The target is the methanogenesis regulatory histidine kinase FilI from Methanothrix harundinacea.

Target sequence: RDRLLSASAAASYSLLVNYDIDQIIIDVLQLLGEAVEADRAYIFENQTVDGEVLMSQRYEWTKGEVEPQINNPVLQSLPYHPDSSTFYEIISRGRPYVGLVKDLPESERAYLAPQGIVSILIVPIFVEDRLWGFIGFDDCHRERFWSNGEISVLQVAAGSIGGAFIR

Starting nanobody, numbered sequentially along the chain: DVQLVESGGGLVQPGGSLRLSCAASGFTFSRYHMGWFRQAPGKEREFIGAISDSGGGTFYEVSEKGRFTISRDNSKNTLYLQMNSLRPEDTAVYYCAASTKWTAYWEYDYWGQGTLVTVSS

A model of the two together, with the target as the first chain:
């Protein structure tokens, strides 16, 4: 936890003082991902096409041996499937989406399980009161528990990321 | 009819050990993640830690790490809390709880009635 607090503070400072957001985001993902001991950390951006909200992966950090998903076409322009999933409803209200992949609805398991994800944490990113996207963390090896303390710190970090995207 | 029944509480001297049990019935125990909580007099209920449905994952609050061990035996529908190096501030009513979600305490569906642990000379 102390390591995560330190990483979150460093990430927020980097986002505040640096101009080149694309250069900084990968470093921030690494800093946060290492601090929570995740296998993968990533950012998805939302886009609206013909009234439908779609999500696309824009940034990724992976721990060494873990298979990257940044070039996975399934994760581009992916619908949230609100009729069969509560994912969009949960994160659009500012709540984290968290748990073991085996406990999630089939609509999410269908694209999460093939990535080798065992435990997942998603924290929404808001820009000007709109759900811009989210930051996510995967554990591909363990039934990893995501504590309320960790989630709270990562919610602050997500706010800093959202602030950087405004600029 | 869902029941979670804690046992093993009692009076123990500082530095001592206790093993709490939580017997479950009325639901498929092996499908539920389990947690331990405690509530000292005049204080809010406090999360101690959790164990996943298979027993493959465990979590402990930082303040309790190293002294307390959570385990489960799915063949006996029983959850355990081993408490070592007990201190007077561990005096509380201890509760087990069950959830289908691997998260902190806000999503627990079923709760036991509690067992009292008193740590005192």
């Amino acid at each position: 936890r102390d390591r995560l607090l330190s990483a979150s503070a460093a990430a927020s400072y980097s986002l505040l003082v640096n101009y080149d957001i694309d250069q900084i985001i990968i470093d921030v993902l690494q800093l946060l991902g290492e601090a929570v001991e995740a296998d993968r950390a990533y950012i998805f951006e939302n886009q609206t096409v013909d009234g439908e909200v779609l999500m696309s992966q824009r940034y990724e950090w992976t721990k060494g041996e873990v298979e990257p998903q940044i070039n996975n076409p399934v994760l581009q322009s992916l619908p949230y499937h609100p009729d069969s999933s509560t994912f969009y409803e949960i994160i659009s209200r500012g709540r984290p989406y968290v748990g073991l992949v085996k406990d999630l609805p089939e609509s999410e398991r269908a694209y999460l399980a093939p990535q080798g994800i065992v435990s997942i944490l998603i924290v929404p990113i808001f820009v000007e009161d709109r759900l811009w996207g989210f930051i996510g963390f995967d554990d591909c090896h363990r039934e990893r528990f995501w504590s309320n303390g960790e989630i709270s710190v990562l919610q602050v970090a997500a706010g800093s990321i959202g602030g950087a995207f405004i600029r | 009819d869902v029941q979670l029944v804690e046992s093993g509480g009692g009076l123990v001297q500082p530095g001592g050990s206790l093993r709490l049990s939580c017997a479950a019935s009325g639901f498929t125990f092996s499908r539920y993640h389990m947690g331990w909580f405690r509530q000292a007099p005049g204080k809010e209920r406090e999360f101690i830690g959790a164990i996943s449905d298979s027993g493959g994952g465990t979590f402990y609050e930082v303040s309790e790490k190293g002294r307390f061990t959570i385990s489960r035996d799915n063949s006996k529908n029983t959850l355990y809390l081993q408490m070592n190096s007990l201190r007077p501030e561990d005096t509380a009513v201890y509760y087990c709880a069950a959830s289908t979600k691997w998260t902190a305490y806000w999503e627990y569906d079923y709760w036991g009635q509690g067992t009292l642990v008193t740590v005192s000379s």

All structures and binding outcomes here are computed predictions, not experimental measurements.

Q: Is A104S, in the binder's CDR3, predicted to make association with the target less stable?

A: No, predicted association becomes far more stable, and this candidate replaces the starting design as the reference. Alanine only grazes target F145 and N148. Serine packs against F145, hydrogen-bonds to the N148 backbone and pairs its own backbone with that of target W146. Binder T103 also gains a bond to W146, although binder S52 and S54 lose theirs to target E143. The added hydroxyl may help seat CDR3 along the target's backbone.

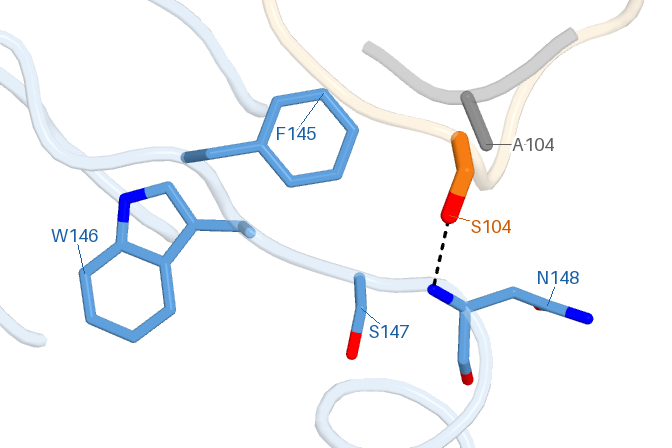
A104S beside target F145, W146, S147 and N148, with the old side chain gray, the new one orange and target residues blue. The close-ups each come from a single predicted structure, whose polar contacts are dashed; the text follows the consensus of the predictions, so the two can differ.

Q: Does the CDR3 variant W102I gain or lose predicted affinity compared with the reference?

A: It loses a great deal. Tryptophan lies against target L100 and F145 and hydrogen-bonds to the backbone of target E143. With isoleucine, the binder cannot be placed reliably. Hydrophobicity alone seems insufficient here without the broad indole ring.

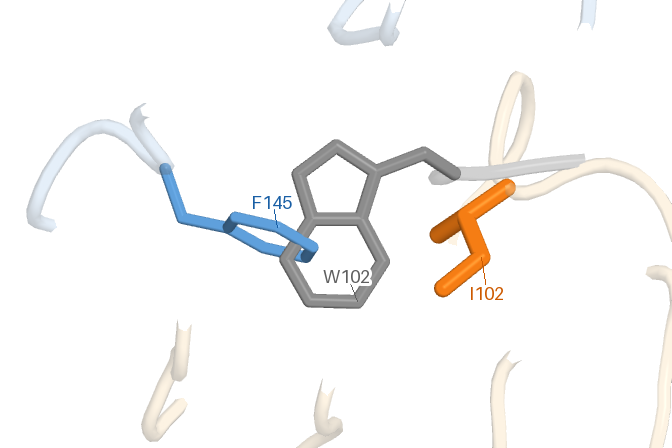
W102I near target F145, with the old binder laid onto the new pose.

Q: Does T100L, in CDR3, reduce the binder's predicted affinity?

A: Yes, sharply. Both threonine and leucine scarcely reach target D103. Elsewhere, binder S52 and W102 gain contacts, while binder S104 loses its backbone bond to target W146. A greasy side chain may be poorly suited to this acidic neighborhood.

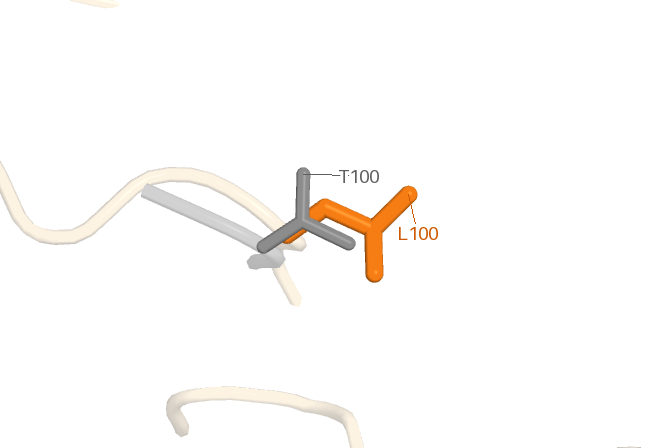
T100L, with no target residue close enough to draw.

Q: With T100Y at the same position, would you expect a stronger or weaker binder?

A: Much weaker, by prediction. Tyrosine also makes only marginal contact with target D103. Binder S52 and S54 regain bonds to target E143, but binder W102 loses its bond there, and binder A50 and T103 lose packing on target F145 and V98, respectively. The ring may be unsettling the surrounding interface.

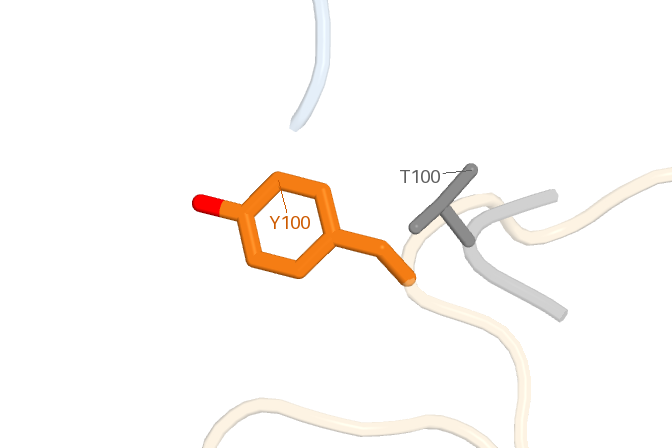
T100Y, with no target residue near enough to show.

Q: Is the effect of T100K on predicted affinity positive, negative or null?

A: Positive, and this candidate becomes the reference. Binder S52 and the backbone of binder G57 gain hydrogen bonds to target E143. Lysine still only grazes target D103 and forms no salt bridge. Longer-range attraction to this acidic patch could explain why it helps where leucine and tyrosine hurt.

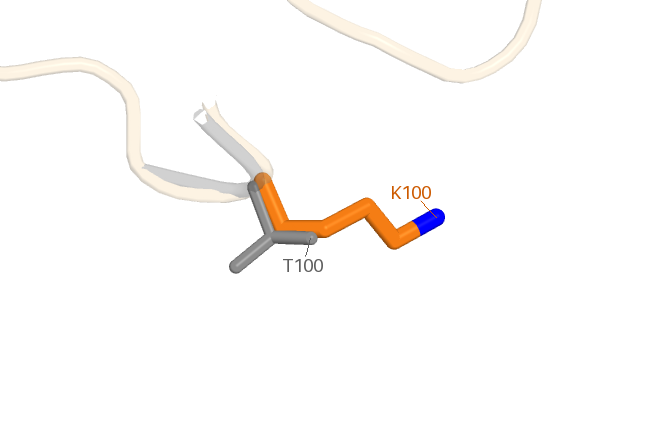
T100K, with no target residue within drawing distance.

Q: Does G56H/K100Y/S104V, spanning CDR2 and CDR3, make the modelled association less stable?

A: Yes, far less stable. Valine keeps the packing on target F145 but loses serine's bonds to target W146 and N148, and binder T103 loses its bond to W146 too. Binder H56, like glycine, hardly meets target E143. Binder Y100 now rests against target D103, and binder Y105 and W106 add contacts, without offsetting the losses. Blame cannot be assigned to one replacement, though tyrosine at 100 is also unfavorable alone.

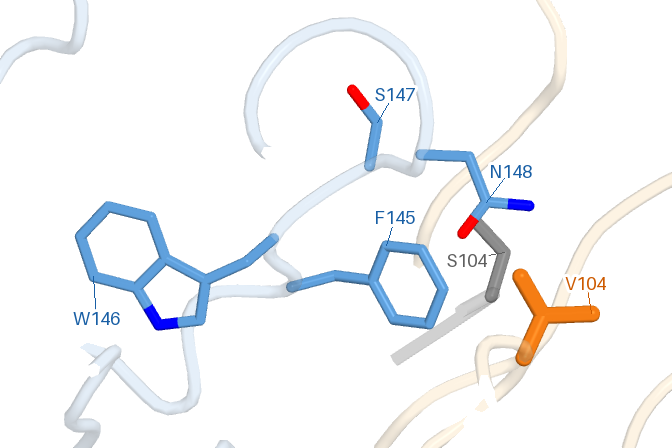
S104V beside target F145, W146, S147 and N148.

Q: Explain whether S104L, in CDR3, gains or loses predicted affinity.

A: It loses heavily, and no reliable bound arrangement emerges. Serine packs on target F145 and bonds to the backbones of target W146 and N148. A purely aliphatic side chain may be a poor match for that polar stretch.

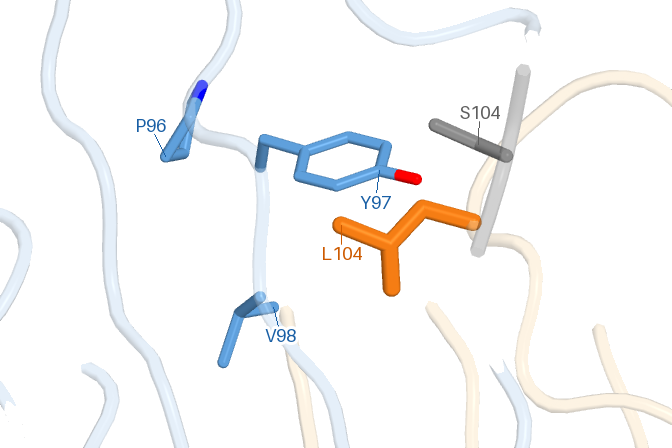
S104L with target P96, Y97 and V98, the old binder laid onto the new pose.

Q: Does S52G, in CDR2, reduce computed affinity?

A: Yes, greatly, leaving the binder's placement uncertain. Glycine removes the hydroxyl available for serine's hydrogen bond to target E143. It also makes a backbone more flexible, so a looser CDR2 may contribute.

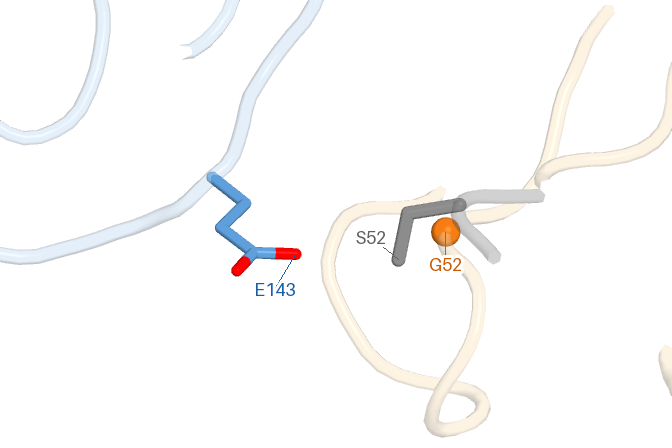
S52G beside target E143.

Q: With H33L/T103L/W106H, in CDR1 and CDR3, would you predict a stronger or weaker binder?

A: Far weaker, with no dependable model of the complex. In the reference, binder H33 hydrogen-bonds to target D103, binder T103 packs on target V98 and bonds to the target W146 backbone, and binder W106 leans on target R95. Leucine side chains cannot hydrogen-bond, and histidine offers less surface than tryptophan. Any of the three could be responsible.

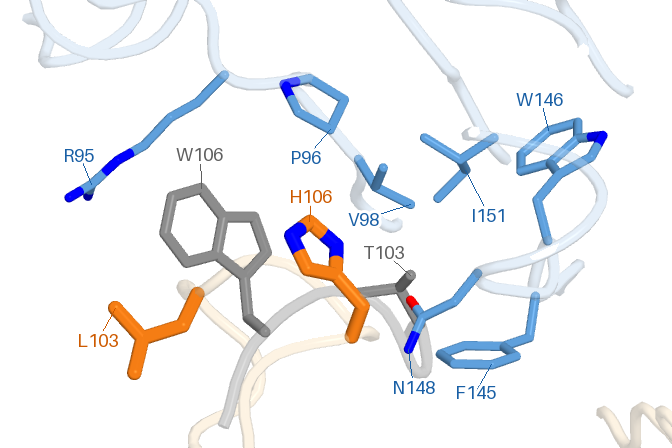
W106H and T103L among target R95, P96, V98, F145, W146, N148 and I151.

Q: Is the effect of G56K/W102S/W106K, in CDR2 and CDR3, on expected affinity positive, negative or null?

A: Strongly negative, and the binder finds no convincing placement. Binder G56 has little contact to lose, only brushing target E143. The other replacements remove the rings covering target L100, F145 and R95. Losing binder W102 is a plausible cause given W102I, but this candidate does not isolate it.

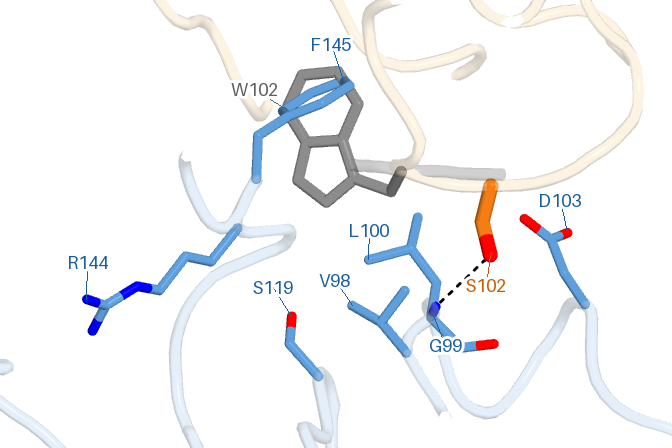
W102S among target V98, G99, L100, D103, S119, R144 and F145.

Q: Does G57S/F59Y/W106Y, in CDR2 and CDR3, make the predicted association less stable?

A: No, it becomes more stable, and all three replacements enter the reference. Binder S57 hydrogen-bonds to target E143, as glycine does through its backbone. Binder Y59 preserves the packing on target F145 and S147. Where tryptophan packs only on target R95, binder Y106 also covers target P96 and V98 and bonds to the P96 backbone. Neighboring binder Y105 gains packing on target N148 and a bond to target Q155. A ring with a hydroxyl appears to suit position 106, although the credit belongs to the set.

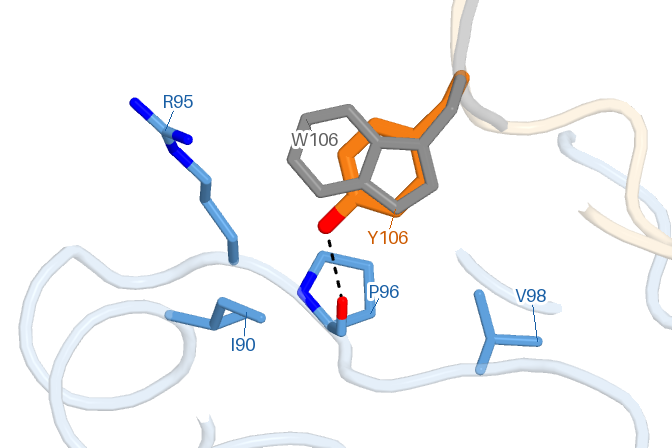
W106Y beside target I90, R95, P96 and V98.

Q: Does D53M/Y59F/Y106W, in the same two loops, gain or lose predicted affinity?

A: It loses substantially, and the complex is no longer modelled with confidence. Methionine cannot keep the salt bridge from binder D53 to target K102, though it removes a negative charge near target D103 and E143. The other replacements give up the tyrosines on target F145 and S147 and on target R95, P96 and V98. The salt bridge may outweigh the repulsion, but its effect is entangled with these reversions.

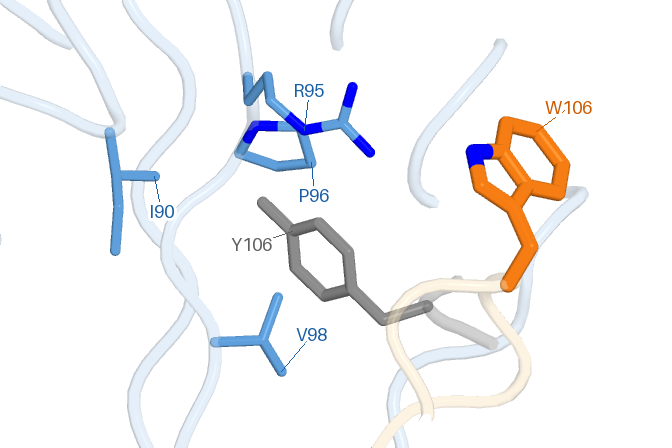
Y106W beside target I90, R95, P96 and V98.

Q: Does T103I, in CDR3, reduce predicted affinity?

A: Yes, by a wide margin. Isoleucine still packs on target V98 but loses the bond to the target W146 backbone. Binder Y105 trades packing on target N148 and I151 for V98, and a new salt bridge from binder E107 to target R95 does not compensate. Both side chains are beta-branched, so threonine's hydroxyl is probably the important difference.

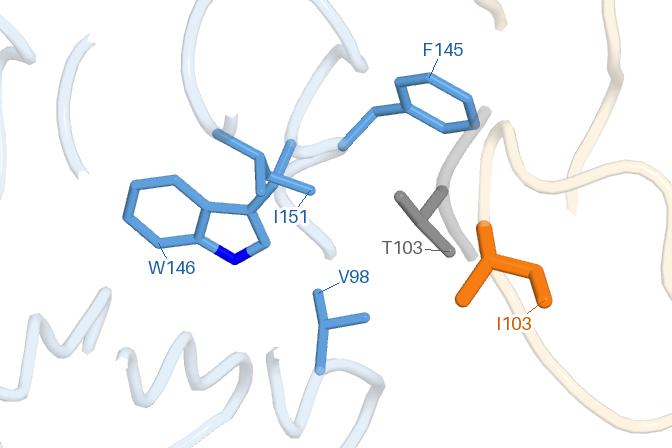
T103I among target V98, F145, W146 and I151.

Q: With S104Y, in CDR3, would you expect a stronger or weaker binder?

A: Neither; predicted binding is comparable, and the reference keeps serine. Tyrosine gives up the bonds to target W146 and N148 but packs on both N148 and target F145. Ring packing may repay the lost bonds, so size alone does not explain the result with leucine.

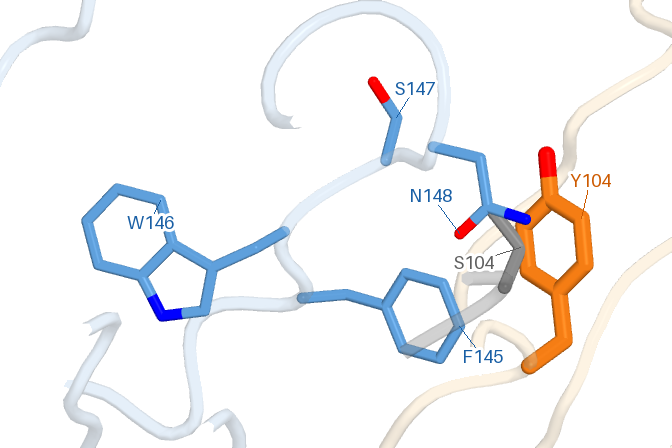
S104Y beside target F145, W146, S147 and N148.

The best design overall carries G57S/F59Y/T100K/A104S/W106Y. It has a confidently modelled interface and is predicted to bind far better than the start.

Final sequence: DVQLVESGGGLVQPGGSLRLSCAASGFTFSRYHMGWFRQAPGKEREFIGAISDSGGSTYYEVSEKGRFTISRDNSKNTLYLQMNSLRPEDTAVYYCAASKKWTSYYEYDYWGQGTLVTVSS

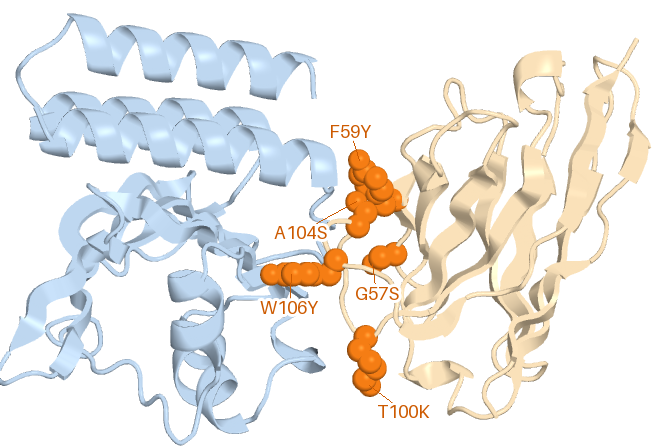
The whole final complex, with the target pale blue, the binder pale orange and side chains that differ from the start as orange spheres.

The predictions favor a binder that surrounds target F145, using F47, A50, Y59, W102 and S104, and hydrogen-bonds to the nearby target backbone. CDR3 carries most of this interface. It does best with tryptophan at 102, threonine at 103 and serine at 104, where tyrosine is also tolerated. Tyrosines at 105 and 106 extend the contact across target R95, P96, V98, N148, I151 and Q155.

Around that core, the favored design has polar partners for the target's charges: binder H33 for target D103, binder D53 for target K102 and binder S57 for target E143, though none is tested alone. Lysine is preferred at binder position 100, and serine over glycine at 52, even though neither makes a firm contact in the final model. The predictions argue against shrinking binder W102, placing leucine or tyrosine at 100, and exchanging the hydroxyl side chains at 103 or 104 for aliphatic ones.